Designing a minibinder against the GrdX protein

Target sequence: MIITNNPAVTAAYEQMKNVRYVEGSYRDVLVEVRNLVHIGHELVTHPLMGSLKPNETPYRSVVVSDEPVQGCHTEAILIIEESIAVFDRFARTARPDRGAHASEIAKRDFREIDLSLLKSALDA

Starting binder sequence: QSIEEDFEFMLKNLEKFKPSESFRKYIKELIVNSKFDPSDFKSPKDLKDAFYSYLYEMIFEYQEKQ

A model of the two together, with the target as the first chain:
């Protein structure tokens, strides 16, 4: 299941994959992933994959298991909570939300780069 | 898969997106001239993180120069 705020990802994958579109920010995607992990979904991709500075783009795509799994998911909880904490630390200490203030042309390029990153994870 | 193979695969994926032809050309010139070297990385994850973080930064630099 793909959790994304990127409409280019929805367009590319909605017929092939379970896609959950989040109408919101990068952080809203991470919060939706956290909610899914807390009910038992496993992480397939790292929530901050492909990003040394997560606040530099407005788009995020994360892959989780299609269904909740049985067993201990403590590691997934720790990873997503740490990912949100890292995001929030960069948001407080870096420039204000540069991605949210990007031009529409730049936002289109960000959408395509996020899609390329997701494809690299799914094709591996 | 070697780090170099992952780098070439990422470049091929970028060639498939067409949001801005001038941005594609700008990125290719910067990569060639910057000597972005996949052999500097110890893992495919580190390469991917650095490569995509570089691309995100270049979008802002390209936007600011217009």
């Amino acid at each position: 299941m793909i959790i994304t705020n990127n409409p280019a990802v929805t367009a590319a994958y909605e017929q092939m994959k379970n896609v959950r579109y989040v109408e919101g920010s990068y952080r809203d995607v991470l919060v939706e992933v956290r909610n899914l992990v807390h009910i038992g979904h496993e992480l397939v991709t790292h929530p901050l994959m492909g990003s040394l500075k997560p606040n530099e783009t407005p788009y995020r795509s994360v892959v989780v298991s299609d269904e909740p799994v049985q067993g201990c998911h403590t590691e997934a909880i720790l990873i997503i909570e740490e990912s949100i904490a890292v995001f929030d630390r960069f948001a407080r200490t870096a420039r204000p939300d540069r991605g949210a203030h990007a031009s529409e042309i730049a936002k289109r390029d960000f959408r395509e780069i996020d899609l390329s990153l997701l494809k690299s994870a799914l094709d591996a | 898969q070697s780090i170099e193979e992952d780098f070439e695969f990422m470049l091929k994926n970028l060639e498939k997106f067409k949001p801005s032809e001038s941005f594609r050309k700008y990125i290719k010139e910067l990569i060639v001239n910057s000597k972005f070297d996949p052999s500097d990385f110890k893992s495919p994850k580190d390469l991917k993180d650095a490569f995509y973080s570089y691309l995100y930064e270049m979008i802002f630099e390209y936007q600011e120069k217009q």

Every structure and outcome here is a computed prediction, untested by experiment.

1. Tyr52, in the binder's third helix, lies against target Gly50, Ile113, Ser116 and Leu117 and hydrogen-bonds to Ser116. Is the Y52L variant going to bind worse? Result: Yes, it is predicted to bind worse. The model cannot place it reliably, so we keep the starting design. Leucine is hydrophobic too, but probably cannot make up for the ring's reach and the hydroxyl's bonds.

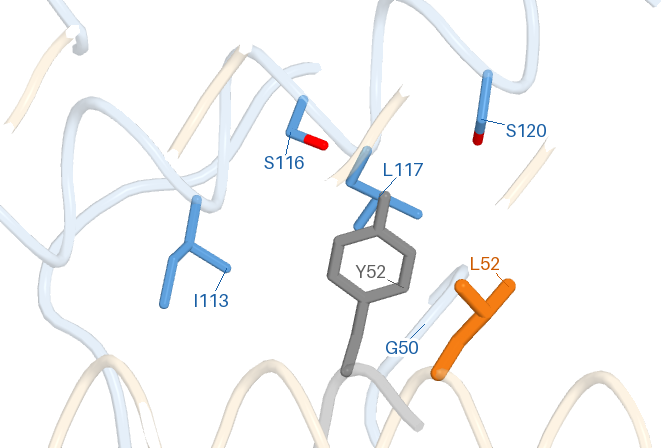
Y52L laid onto the earlier pose, with the old side chain gray, the new one orange, and target residues including Ile113 and Ser116 blue. Dashes in these pictures mark polar contacts in a single prediction; only those that persist from model to model count as bonds in the text.

2. Next door, binder Ser53 touches target Leu52 and hydrogen-bonds to its backbone. Would ordering S53P give us a better binder? Result: No, a worse one is predicted. No dependable binding arrangement emerges. Proline lacks serine's hydroxyl and the backbone hydrogen a helix needs, so it may both remove a bond and distort the helix.

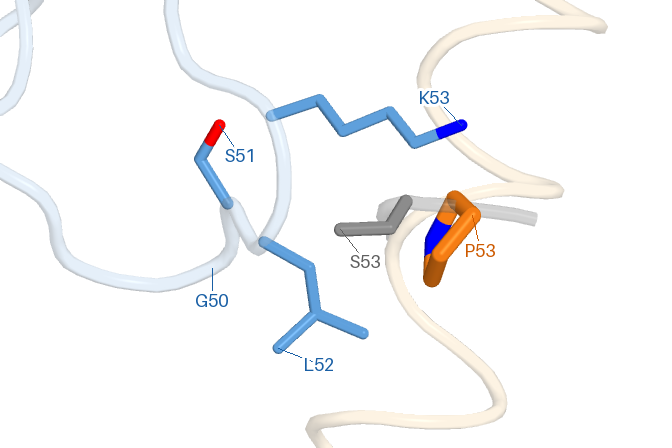
S53P laid onto the earlier pose, near target Ser51 and Leu52.

3. Farther along, binder Phe60 rests against target Glu56, Arg98, Gly99 and Phe110. What do you think: does F60E make the binder stick better? Result: No, predicted binding worsens. Its placement becomes uncertain. Glutamate gives up the aromatic surface, and target Glu56 may repel its charge.

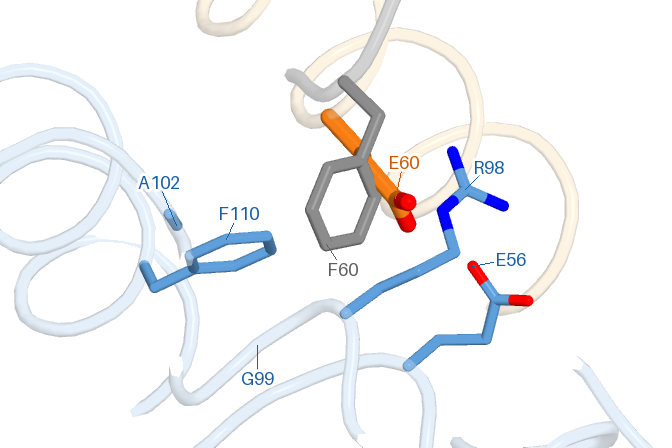
F60E laid onto the earlier pose, near target Glu56, Arg98 and Phe110.

4. Binder Asp49, also in the third helix, touches target Gly50 and Leu52 and hydrogen-bonds to the Gly50 backbone. Can we say D49S outperforms the best design so far? Result: No, it is predicted to underperform. The model finds no convincing fit. Serine may be too short to hold this target loop as aspartate does.

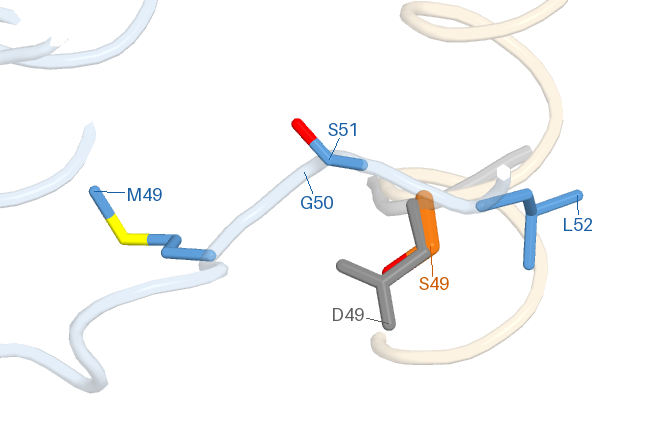
D49S beside target Gly50, Ser51 and Leu52.

5. Phe23, in the binder's second helix, contacts target Asp109 and Ile113, while Gln63, in its third, hydrogen-bonds to target Ser103. Will F23L/Q63M bind worse? Result: Yes, worse in the prediction. The new contacts are uncertain. Leucine offers less packing surface and methionine lacks glutamine's amide, so either replacement could be responsible.

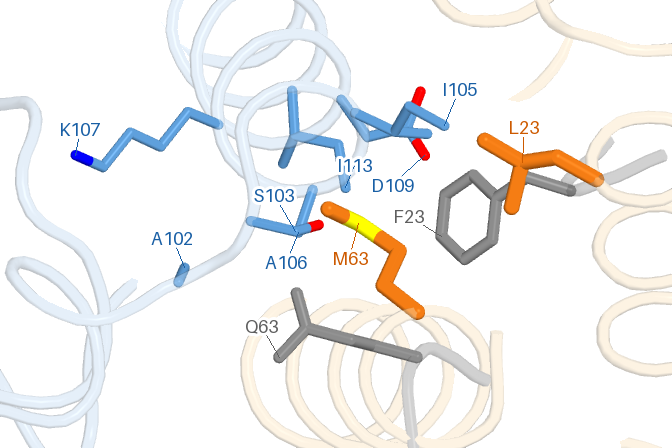
F23L/Q63M laid onto the earlier pose, near target Ser103, Asp109 and Ile113.

6. Recall that binder Asp49 bonds to target Gly50, and binder Tyr52 to target Ser116. Would D49A/Y52E give us a better binder? Result: No, we expect a worse one. It has no reliable placement. Alanine loses the side-chain bond, and glutamate would bring charge beside hydrophobic target Ile113 and Leu117; both plausibly hurt.

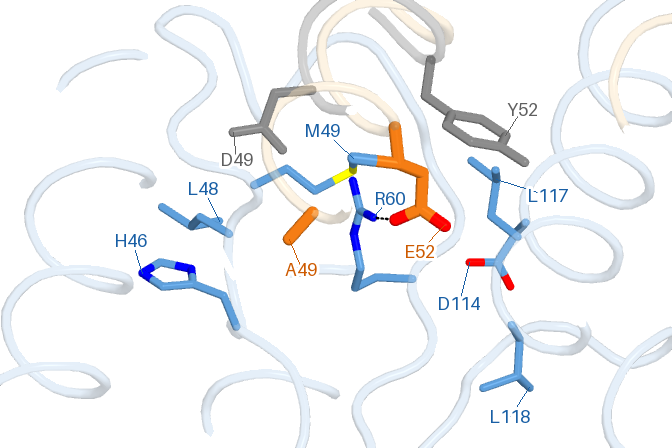
D49A/Y52E with target residues including Leu48, Met49 and Leu117.

7. Return to binder Phe60, among target Glu56, Arg98, Gly99 and Phe110. In your view, does F60W make the binder stick better? Result: Yes, predicted binding improves, and F60W is carried forward. Tryptophan hydrogen-bonds to the target's Glu56 backbone and extends the packing to His101 and Ala102. Binder Gln63 gains a bond to the His101 backbone, though binder Glu64 now sits near the like charge of target Asp97. The larger ring, with its own hydrogen-bond donor, seems to suit these loops.

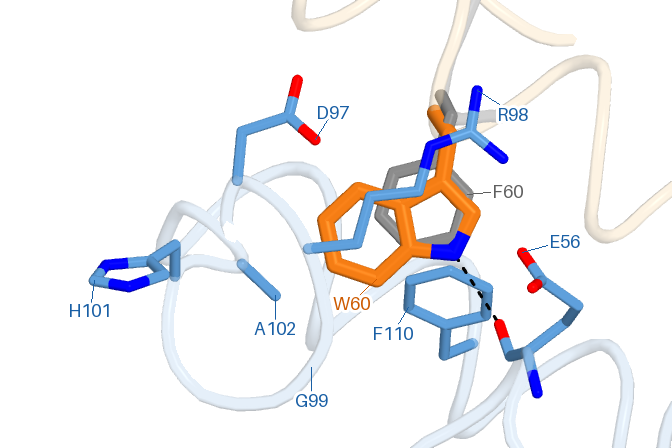
F60W among target Glu56, Arg98, His101 and Phe110.

8. Binder Gln63 now bonds to the backbones of target His101 and Ser103, and to the Ser103 side chain. Does Q63D outperform the best design so far? Result: No, it underperforms in the model. Aspartate keeps the side-chain bond and touches target Ala106, but the backbone bonds vanish, and binder Trp60 loses contact with His101. The shorter side chain probably lacks the reach.

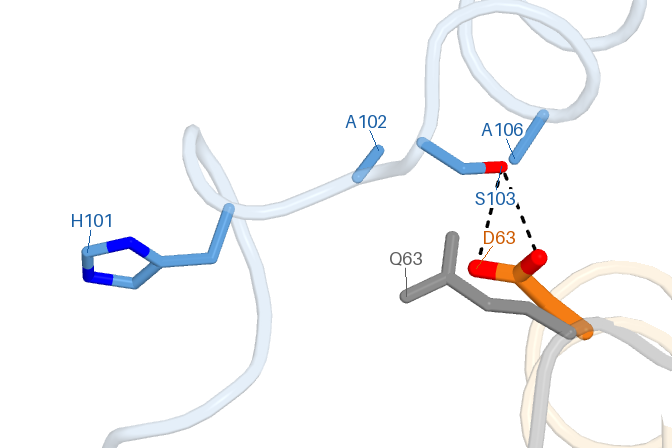
Q63D near target His101, Ser103 and Ala106.

9. Binder Tyr52 bonds to target Ser116, while binder Glu64, late in the third helix, forms salt bridges with target Arg95 and Arg98. Is Y52F/E64L going to bind worse? Result: Yes, weaker binding is predicted. Phenylalanine preserves the packing without the hydrogen bond, and leucine makes no lasting target contact. Losing polar interactions likely matters, but this step cannot say which loss matters more.

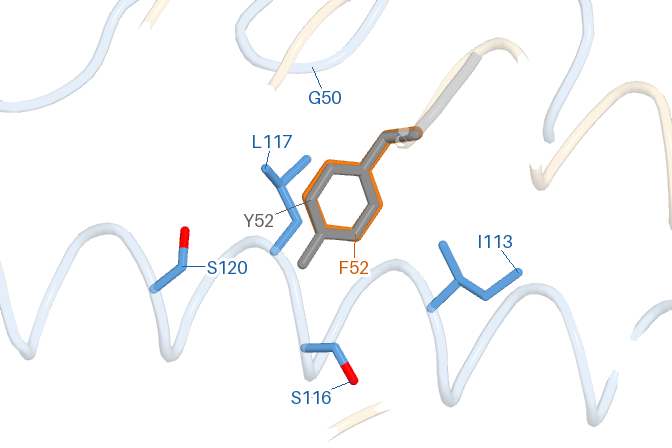
Y52F beside target Ile113, Ser116 and Leu117.

10. Binder Ala50, in the third helix, only grazes target Leu52. Would ordering A50L get us a better binder? Result: No, the computed binding is worse. The model loses a clear arrangement for the complex. Crowding is possible, but so faint an original contact does not explain the result.

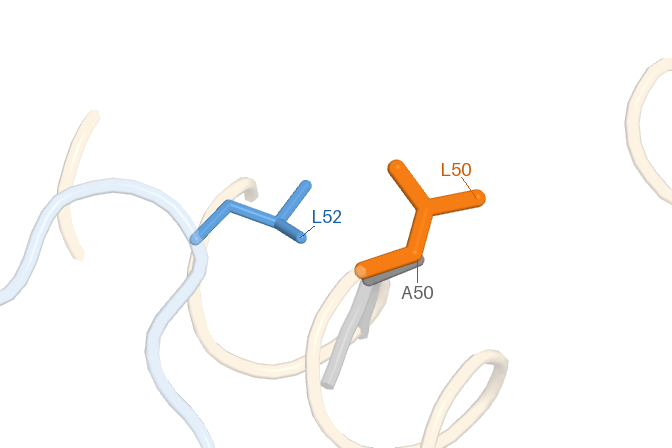
A50L beside target Leu52.

11. Leu14, in the binder's first helix, brushes target Ile113 and Ser116, while Ile59, in its third, nestles against target Ala106, Asp109 and Phe110. Does L14I/I59F help the binder stick? Result: No, predicted binding becomes far worse. No trustworthy fit emerges. Phenylalanine may be too bulky here, though isoleucine could also disturb the first helix.

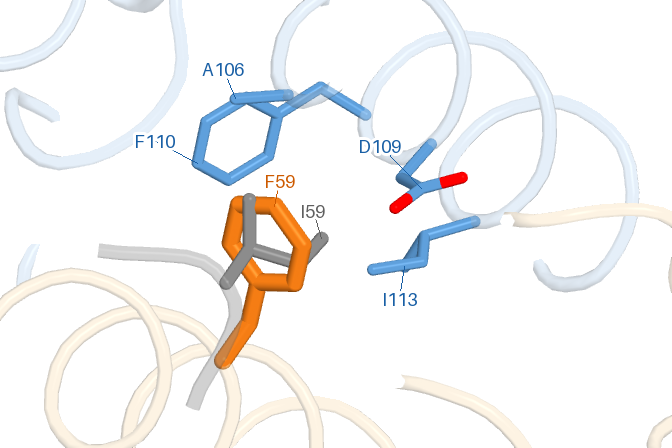
I59F near target Ala106, Asp109 and Phe110.

12. Consider again binder Leu14, lightly touching target Ile113 and Ser116, and binder Asp49, bonded to target Gly50. Is it fair to say L14Y/D49S outperforms the best design so far? Result: No, it is predicted to underperform. Tyrosine only skims Ser116, while serine still touches target Gly50 and Leu52 but loses the backbone bond. That loss fits step 4, although tyrosine may contribute.

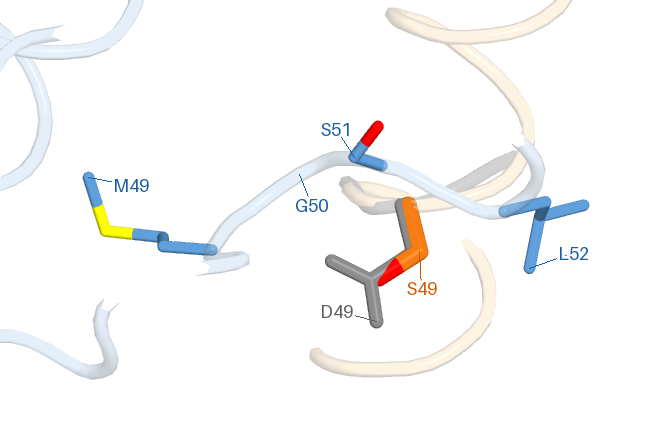
D49S near target Met49, Gly50 and Leu52.

13. Binder Ser53 still bonds to the backbone of target Leu52. With Trp60 now in the binder, will S53P bind worse? Result: Yes, the prediction is worse again. As in step 2, its placement is unresolved, suggesting that tryptophan cannot offset a lost bond or a distorted helix.

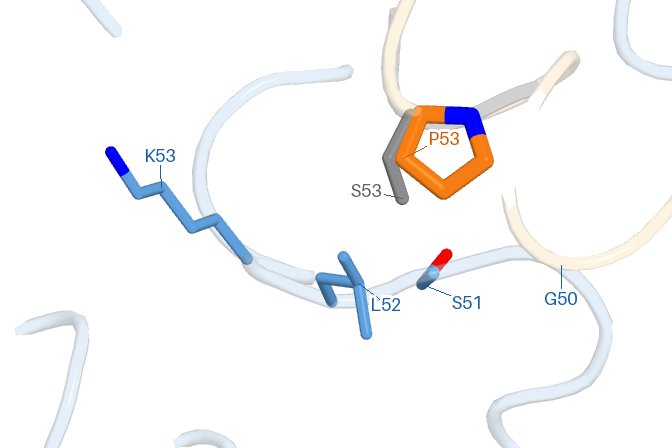
S53P beside target Ser51, Leu52 and Lys53.

14. Binder Tyr52 lies against target Ile113, Ser116 and Leu117, and binder Trp60 spans target Glu56, Arg98 and Phe110. Would Y52M/W60E give us a better binder? Result: No, a far worse one is predicted. It cannot be positioned with confidence. Removing both rings and their hydrogen bonds probably strips away major anchors, consistent with steps 1 and 3.

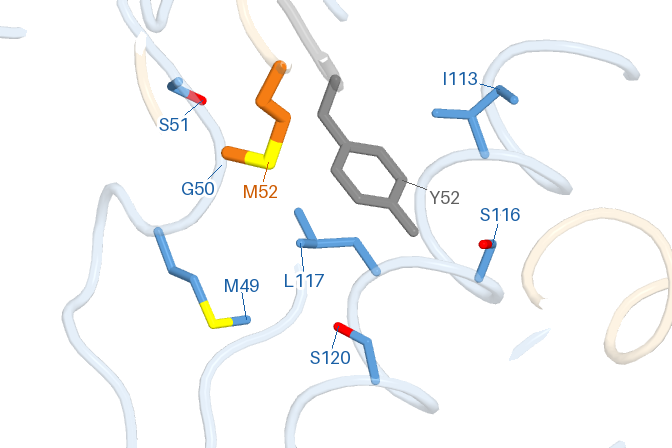
Y52M laid onto the earlier pose, near target Ile113, Ser116 and Leu117.

15. Phe17, in a binder loop, contacts target Glu112, Ile113 and Ser116, while binder Ile59 meets target Ala106, Asp109 and Phe110. What is your view: does F17M/I59V make the binder stick better? Result: Yes, predicted binding improves greatly, and both replacements are carried forward. Each keeps its predecessor's partners. The backbones of binder Lys18 and Pro19 gain hydrogen bonds to target Glu112 and Arg108, respectively. Binder Tyr52 regains a bond to the Ser116 backbone, though binder Gln63 loses its packing against target Ser103. Less bulky side chains may let the binder settle closer, but neither replacement can take the credit alone.

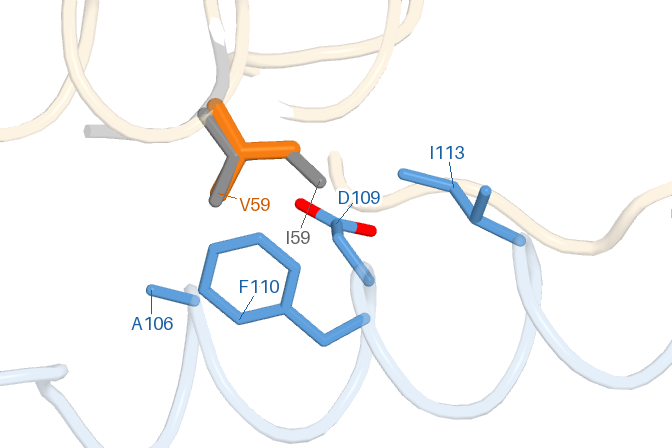
I59V against target Ala106, Asp109 and Phe110.

16. Ser20, in that binder loop, bonds to target Asp109 through both backbone and side chain; binder Asp49 touches target Gly50, Ser51 and Leu52. Does S20A/D49N outperform the best design so far? Result: No, it is predicted to fall far short. Alanine loses those bonds and only brushes target Arg108 and Asp109. Asparagine keeps the bond to Gly50 but loses Ser51. Binder Pro19 loses its bond to Arg108, and binder Tyr62 loses its bond to Asp109 and its contact with target Ile105, although binder Gln63 again rests against target Ser103. A loosened network around Asp109 is a plausible cause, but losing aspartate's charge may also matter.

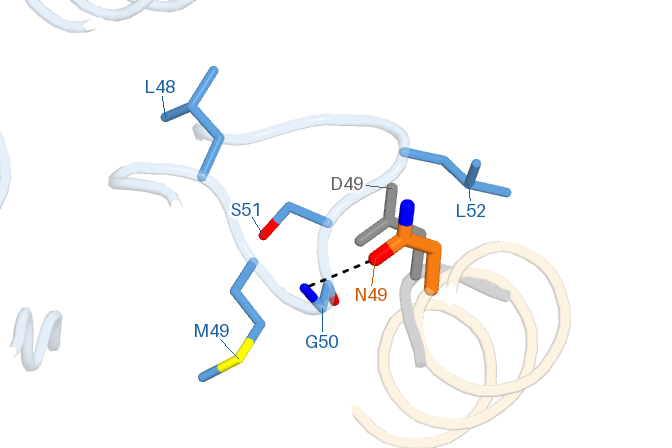
D49N beside target Gly50, Ser51 and Leu52.

The best design overall carries F17M/I59V/W60 changes from the accepted steps, written in full as F17M/I59V/F60W. It has a confidently modelled interface and is predicted to bind far better than the start.

Final sequence: QSIEEDFEFMLKNLEKMKPSESFRKYIKELIVNSKFDPSDFKSPKDLKDAFYSYLYEMVWEYQEKQ

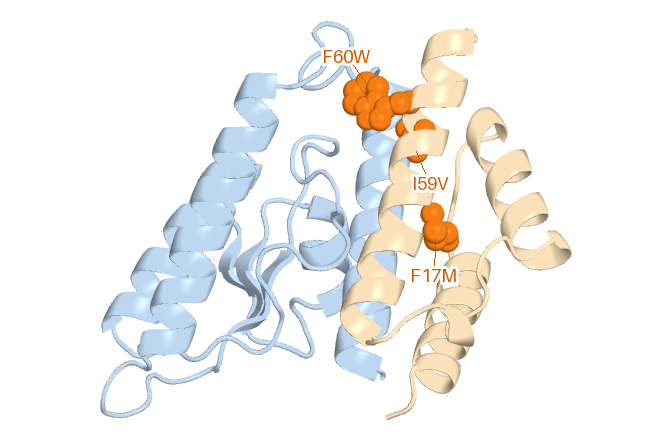
The final complex, with the target pale blue, the binder pale orange and the F17M/I59V/F60W side chains as orange spheres.

So what does GrdX want from a binder? The predictions favor a third helix carrying aromatic side chains that also hydrogen-bond: Tyr52 against target Ile113, Ser116 and Leu117, and Trp60 between target Phe110 and the nearby loops. They favor polar groups that reach the target's backbone at binder Asp49, Ser53 and Gln63. Judging only from paired replacements, they also favor flexible Met17, compact Val59, a hydroxyl at Ser20 and acidic Glu64 in the binder. They argue against proline at binder position 53, leucine at 50, shorter side chains at 49 or 63, losing the rings at 52 or 60, and possibly extra bulk at 59.